# Antibody variants against phosphoglycerate mutase from Clostridia

Target sequence: MELVTVRDGSRTVYVEKNLIKQVVIHPQIQQVPGAPAHICGIMLYERIPVVFFRLGDSGSCACGFILGLRDGTMMGVTGEPGTEESGEPGEMAEAMPGIWEKKCDTIE

Starting antibody Fv, numbered sequentially along each chain: VH: QVQLVQSGAEVKKPGASVKVSCKAFGYTFIDYLIHWVRQAPGQGLEWVGWINPRFGNTNYAQKFQGRVTMTRDTSISTAYMELSRLRSDDTAVYYCARSKQNYRALAIWGQGTMVTVSS VL: DIQMTQSPSSVSASVGDRVTIACRASESVKKDLNWYQQRPGKAPQLLIYAASKLVSGVPSRFSGSGSGTDFTLTINSLQPEDFATYYCQQDARKPLTFGGGTKLEIK

Modelled complex:
């Protein structure tokens, strides 16, 4: 499967390329008062409110990645864009449908 | 110290639902998966599913699909498992357990919650 | 689903013995194999992860080996506190699956 990397500090996730609807440079995300820290906020995409999630601890919002999920919902993630890669399910752990991390063999 | 603390024992009748809670202490709740594993009396371990607290997405074993719902409340670092349409063979100890998101060994376990389903 | 088969289902041994427990996966799980100890009335405890890596604080008399489909847990110099049931578990593929357990009884 074809994957695009998204980095936020030490965290790297791999997003299935076919789920990406748009990459927005310096996204104007509206913060939501009282939202949990892992939620950056919301941004409208074609009049649909999209919730943006923070992947790691850096809080980088260089780019926003707008994803169309297989169930028809949309979500966003923020981070720094990386390279396109090929990946195999045996080397990857699916954090959620269409979003993967490289497997590791540590319990901490 | 890292620990998971579960709600108390439940006694239910067939056809009812049960909701078990699992409160996390001593770590960043959204960074780890919460799994649910059950054990019928005198039997082995059976994986029910997991929730990723960051996004709220779930994965259930097929046998529980349609009867189990896993949720969480990140504001109180608590995961929940609800099992509906209970039957006598759902009688078991239900454990919550934590793993990393990218490595699914179950390193931290709750104390277990006994759910008894009887007429 | 990956079926995990443990053998034997029970074993009786003396303090000081070497005990070996086998676990076989129905398809390759590479090194994604974990071992748990469960004492009566207690939650399981992780002993070994990634087939062979010992959890911090677990006695060195425990060891794990294998890859692919065939795995072994070995207890050297069995102690009275090792009386428990042992489970293998794969985390290569969803759903996560456990072996049926091996009950270790001390003579």
């Amino acid at each position: 499967m074809e994957l695009v990397t998204v980095r936020d500090g030490s965290r790297t996730v791999y997003v299935e390329k076919n789920l990406i609807k748009q990459v927005v440079i310096h996204p104007q995300i509206q913060q939501v008062p009282g939202a949990p820290a892992h939620i950056c906020g919301i941004m409208l995409y074609e009049r649909i409110p999209v919730v943006f999630f923070r992947l790691g601890d850096s809080g980088s919002c260089a780019c926003g990645f707008i994803l169309g999920l297989r169930d028809g919902t949309m979500m966003g993630v923020t981070g720094e864009p990386g390279t396109e890669e090929s990946g195999e399910p045996g080397e990857m752990a699916e954090a959620m449908p269409g979003i993967w991390e490289k497997k590791c063999d540590t319990i901490e | 110290q890292v620990q998971l603390v579960q709600s108390g024992a439940e006694v239910k009748k067939p056809g009812a639902s049960v909701k078990v809670s699992c409160k996390a202490f001593g770590y960043t709740f959204i960074d780890y998966l919460i799994h649910w594993v059950r054990q019928a009396p005198g039997q082995g371990l059976e994986w029910v599913g997991w929730i990723n607290p960051r996004f709220g997405n779930t994965n259930y074993a097929q046998k529980f699909q349609g009867r189990v719902t896993m949720t969480r409340d990140t504001s109180i670092s608590t995961a929940y498992m609800e099992l509906s349409r209970l039957r006598s063979d759902d009688t078991a100890v239900y454990y919550c357990a934590r793993s990393k998101q990218n490595y699914r060994a179950l390193a931290i376990w709750g104390q277990g919650t006994m759910v008894t389903v009887s007429s | 689903d990956i079926q995990m088969t443990q053998s034997p289902s029970s074993v009786s041994a003396s303090v000081g013995d070497r005990v070996t427990i086998a676990c076989r996966a129905s398809e390759s799980v590479k090194k994604d194999l974990n071992w748990y100890q469960q004492r009566p009335g207690k939650a399981p405890q992780l002993l070994i992860y990634a087939a062979s890596k010992l959890v911090s604080g677990v006695p060195s008399r425990f060891s794990g080996s294998g890859s692919g489909t065939d795995f072994t847990l070995t207890i050297n110099s069995l102690q009275p506190e090792d009386f428990a049931t042992y489970y293998c578990q794969q985390d290569a593929r969803k759903p996560l699956t456990f072996g049926g357990g091996t009950k270790l009884e001390i003579k």

The structures and binding effects here are computed rather than measured, so each is at best a reasonable guess.

## Round 1: heavy-chain N102L

True or false: with N102L in CDR-H3, the antibody is predicted to bind less tightly than the starting design, our first incumbent.

Prediction: True, it binds less tightly. Heavy-chain N102 hydrogen-bonds to the backbone of target K102, while the leucine variant has no reliable placement on the target. Leucine's side chain cannot make that bond, which may explain the decline. The asparagine stays.

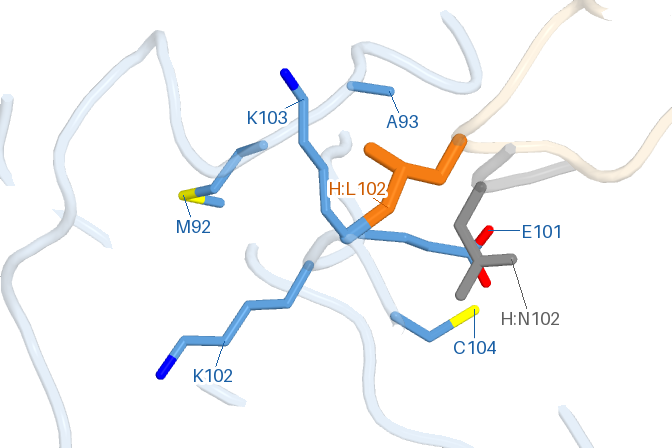
Heavy-chain N102L is shown with the old side chain in gray, the new one in orange, and target residues including E101, K102 and C104 in blue. The close-ups each come from a single predicted structure, whose polar contacts are dashed; the description keeps to bonds found in a majority of the models.

## Round 2: heavy-chain Y103W

Is modelled binding better after Y103W in CDR-H3, or not?

Prediction: It is far worse. Heavy-chain Y103 rests against target C104 and I107, and with tryptophan no convincing complex forms. The larger, rigid ring system plausibly does not fit beside this target loop, and the change is dropped.

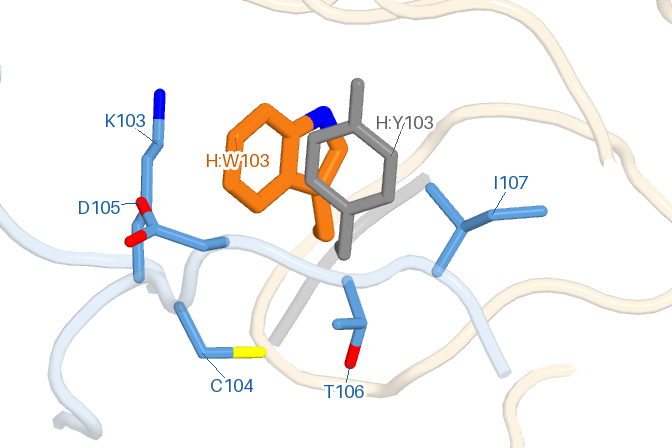
Heavy-chain Y103W is shown beside target K103 through I107.

## Round 3: heavy-chain A105Y

If A105Y were adopted in CDR-H3, would it be worth keeping?

Prediction: No, expected binding declines sharply. Heavy-chain A105 only grazes target I107. The variant's position is too uncertain to assign contacts, but a light touch need not mean spare room: tyrosine may crowd the target or distort CDR-H3 itself. The incumbent stands.

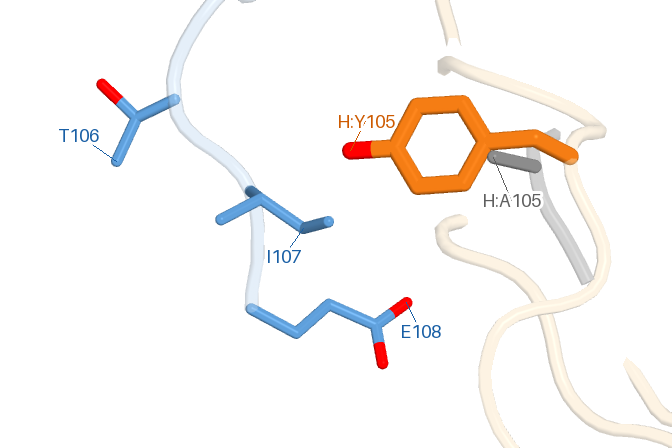
Heavy-chain A105Y appears with target T106, I107 and E108.

## Round 4: heavy-chain N102K

Is the CDR-H3 variant N102K a weaker or stronger partner for the target?

Prediction: Much weaker, as modelled. There is no trustworthy arrangement to compare with the asparagine's hydrogen bond to the target K102 backbone. With both leucine and lysine rejected, the site seems to prefer a short amide. Positive charge near target K102 and K103 could add a further penalty.

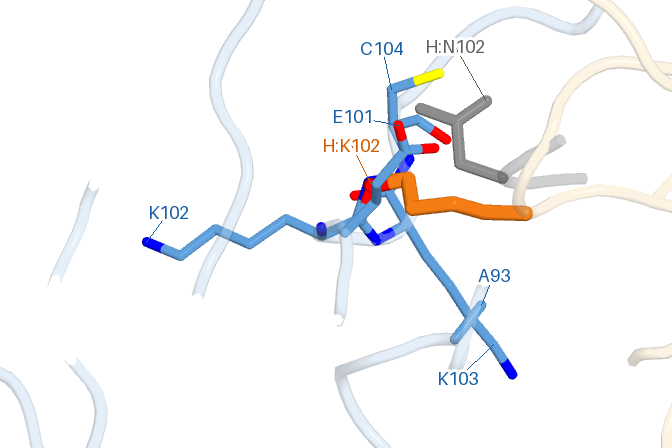
Heavy-chain N102K is drawn with target A93 and E101 through C104.

## Round 5: heavy-chain F55W

In deciding which designs to keep, should we expect F55W in CDR-H2 to bind worse than the incumbent?

Prediction: Yes, far worse. Heavy-chain F55 sits against a hydrophobic patch formed by target F53, M75 and M96. The tryptophan variant cannot be placed with confidence, which suggests that the patch selects for shape as well as hydrophobicity. Phenylalanine is retained.

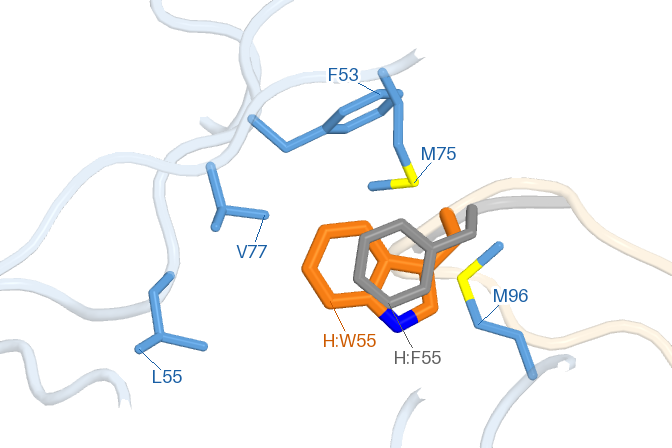
Heavy-chain F55W is shown among target F53, L55, M75 and M96.

## Round 6: heavy-chain Q101K

After Q101K in CDR-H3, how well is the antibody expected to bind?

Prediction: Probably much less well than before. Heavy-chain Q101 merely brushes target A93 and E101, and the lysine variant gives no dependable structure of the complex, so the contacts do not explain the loss. Repulsion from target R11 is one possibility. The change is discarded.

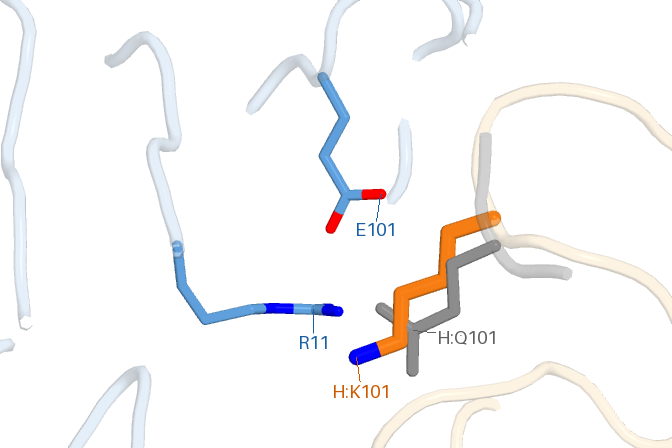
Heavy-chain Q101K appears with target R11 and E101.

## Round 7: light-chain Y49T

True or false: the framework variant Y49T is predicted to bind less tightly than the incumbent.

Prediction: False; it binds more tightly. Light-chain Y49 lies against target T106 and I107, whereas threonine only skims D105 and I107. Meanwhile, heavy-chain K100 gains a hydrogen bond to the backbone of target T106, and heavy-chain Y103 gains contact with the same residue. Removing the ring may let this target loop settle closer to CDR-H3. Y49T is carried forward in the new incumbent.

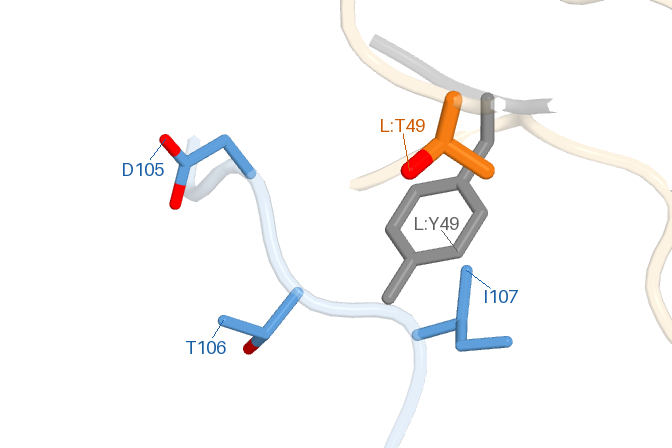
Light-chain Y49T is shown beside target D105, T106 and I107.

## Round 8: heavy-chain N52M

Is computed binding better after N52M in CDR-H2, or not?

Prediction: No, it is much worse. Heavy-chain N52 hydrogen-bonds to the backbone of target A95, in a strand. Methionine leaves the complex poorly defined, perhaps because a longer, nonpolar side chain cannot satisfy that backbone group. N52 stays.

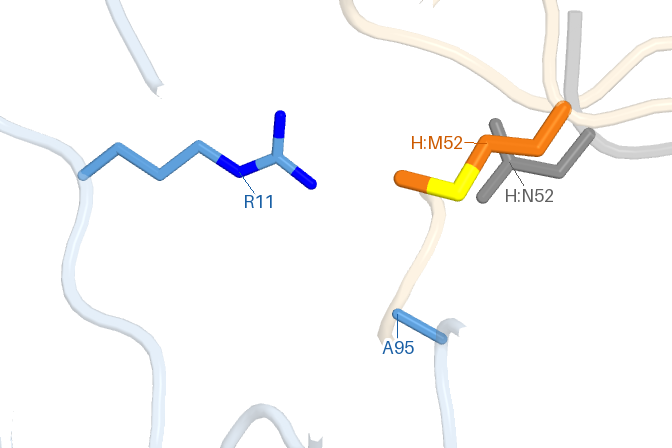
Heavy-chain N52M is drawn with target R11 and A95.

## Round 9: heavy-chain R104I

Would R104I in CDR-H3 be worth keeping for the sake of binding?

Prediction: No, modelled binding falls steeply. Heavy-chain R104 donates a hydrogen bond to the backbone of target E94. No credible placement emerges with isoleucine, whose branched hydrocarbon offers no donor, so the missing bond is a likely contributor. The incumbent is unchanged.

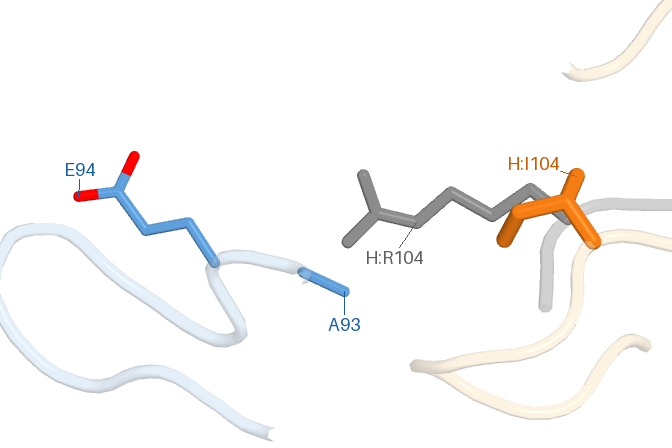
Heavy-chain R104I appears beside target A93 and E94.

## Round 10: heavy-chain R104S

Does R104S, at the same position, make a weaker or stronger partner?

Prediction: Far weaker, it appears from the model. Serine is polar but probably too short to reach the target E94 backbone, though the variant's contacts cannot be read reliably. Together with isoleucine, it suggests a need for arginine's reach, hydrogen bonding or charge. Arginine remains.

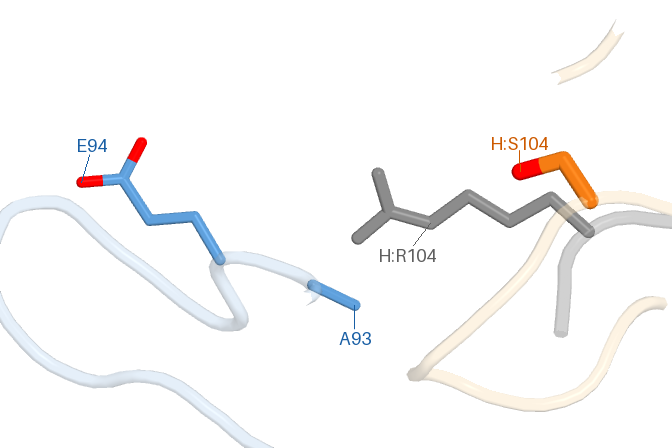
Heavy-chain R104S is overlaid on the earlier design's pose, beside target A93 and E94.

## Round 11: heavy-chain R54G

Should we expect the CDR-H2 variant R54G to bind worse than the incumbent?

Prediction: Yes, much worse. Although heavy-chain R54 lies near the like charge of target R11, it rests on target H38, bonds to it through its own backbone, and hydrogen-bonds to the backbone of target R54. Glycine yields no well-defined complex and is rejected. Losing the side chain, and perhaps loosening the loop, seems to outweigh any relief from repulsion.

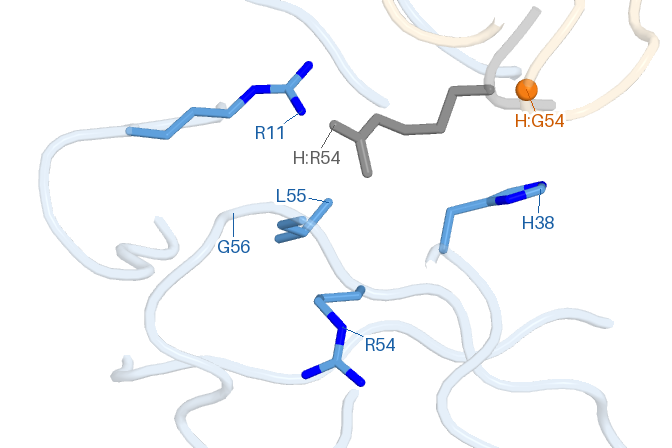
Heavy-chain R54G is shown with target R11, H38, R54 and L55.

## Round 12: heavy-chain Y103N

After Y103N in CDR-H3, how well is the antibody predicted to bind?

Prediction: Probably far better than before. In the incumbent, heavy-chain Y103 lies along target C104 through I107. Asparagine keeps contact with C104 and hydrogen-bonds to the backbones of C104 and T106. Given the tryptophan result, this loop seems to favor a compact polar partner over aromatic bulk.

Elsewhere, heavy-chain N102 gains contact with target C104, light-chain T49 settles against target I107, and light-chain K30 forms a salt bridge with target E91. Heavy-chain K100 loses its bond to the target T106 backbone. Y103N joins light-chain Y49T in the incumbent.

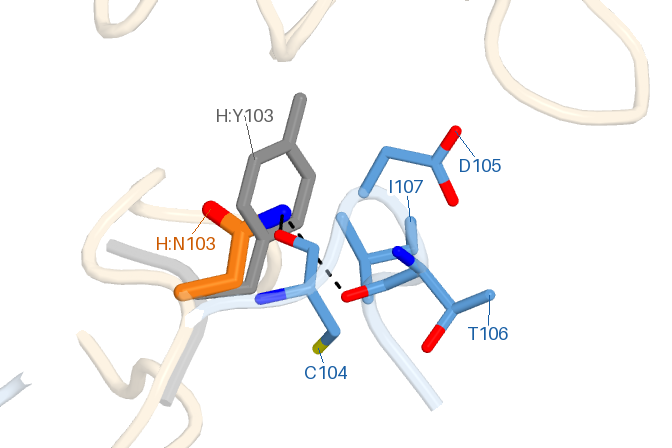
Heavy-chain Y103N is drawn alongside target C104 through I107.

## Round 13: heavy-chain R54N

True or false: with R54N in CDR-H2, predicted binding is less tight than the incumbent's.

Prediction: True, it is less tight. Asparagine keeps the backbone hydrogen bond to target H38 and leans on that residue, but gives up arginine's bonds to the backbones of target R54 and L55 and its packing against L55. Heavy-chain Q101 also loses contacts it now makes with target E94 and A95. As with glycine, inadequate reach is a plausible cause, and arginine stays.

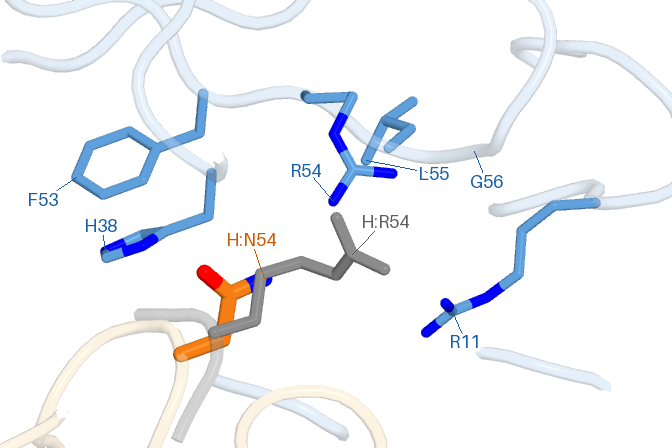
Heavy-chain R54N appears with target R11, H38 and F53 through G56.

## Round 14: heavy-chain I30T

Is expected binding better after I30T in CDR-H1, or not?

Prediction: Not better; it is about the same. Isoleucine and threonine both rest against target H38, so either branched side chain seems adequate. Heavy-chain R54 gains contact with target H38 but loses its bond to the target L55 backbone. The incumbent keeps isoleucine.

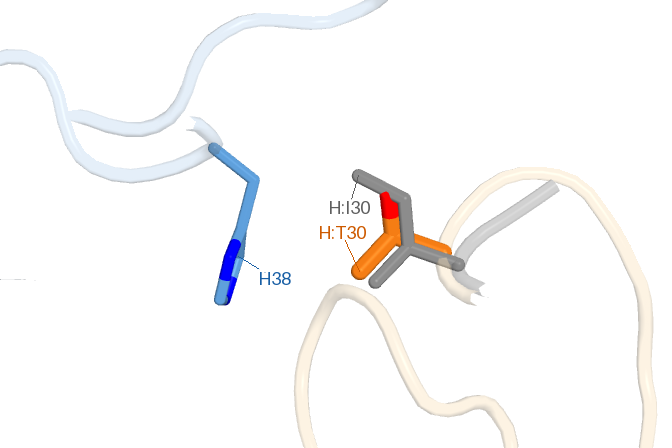
Heavy-chain I30T is shown next to target H38.

## Round 15: heavy-chain Q101V

If Q101V were adopted in CDR-H3, would it be worth keeping?

Prediction: Yes, computed binding improves. Heavy-chain Q101 hydrogen-bonds to the backbone of target E94 and touches target A95 and E101. Valine gives up the bond and keeps the packing, so contacts alone do not explain the gain. A compact, branched residue may steady the loop better than the longer glutamine or lysine. Q101V enters the incumbent.

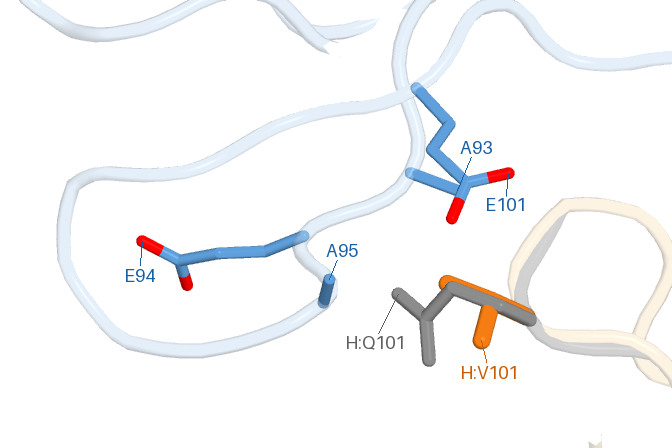
Heavy-chain Q101V is drawn with target A93, E94, A95 and E101.

## The best design

The best design carries light-chain Y49T + heavy-chain Y103N + heavy-chain Q101V, and is predicted to bind far better than the start, with a confidently modelled interface.

Final sequence: VH: QVQLVQSGAEVKKPGASVKVSCKAFGYTFIDYLIHWVRQAPGQGLEWVGWINPRFGNTNYAQKFQGRVTMTRDTSISTAYMELSRLRSDDTAVYYCARSKVNNRALAIWGQGTMVTVSS VL: DIQMTQSPSSVSASVGDRVTIACRASESVKKDLNWYQQRPGKAPQLLITAASKLVSGVPSRFSGSGSGTDFTLTINSLQPEDFATYYCQQDARKPLTFGGGTKLEIK

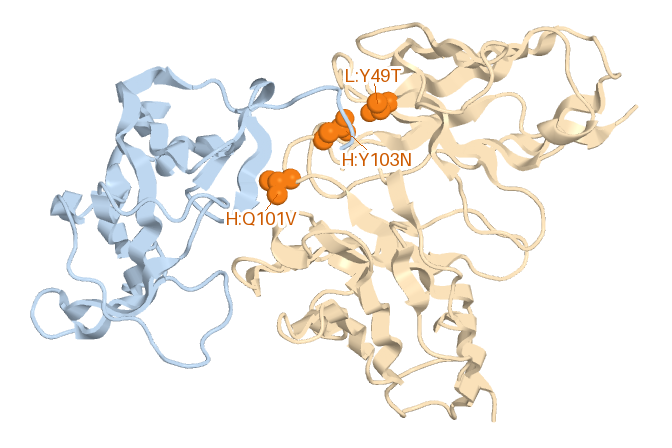
The whole final complex is shown with the target in pale blue, the antibody in pale orange, and side chains that differ from the start as orange spheres.

## What this target wants

The predictions favor hydrogen bonds to the target's backbone. Short amides suit heavy-chain 102 and 103, facing target K102, C104 and T106, and heavy-chain 52, facing target A95. Arginine is preferred at heavy-chain 54 and 104, reaching target R54 and E94 respectively.

For packing, they favor phenylalanine at heavy-chain 55 against target F53, L55, M75 and M96, valine at heavy-chain 101, and a small residue such as threonine at light-chain 49. Heavy-chain 30 accepts isoleucine or threonine.

Other modelled contacts go untested. Heavy-chain K100 and A107 and light-chain L46 and V55 surround target I107. Salt bridges join heavy-chain D31 to target R11, and light-chain K30, D32, K53 and K94 to target E91, K103, D105 and E94 respectively.

The predictions argue against added aromatic bulk at heavy-chain 55, 103 and 105, lysine at heavy-chain 101 and 102, nonpolar replacements at heavy-chain 52, 102 and 104, and shortening the arginine at heavy-chain 54 or 104.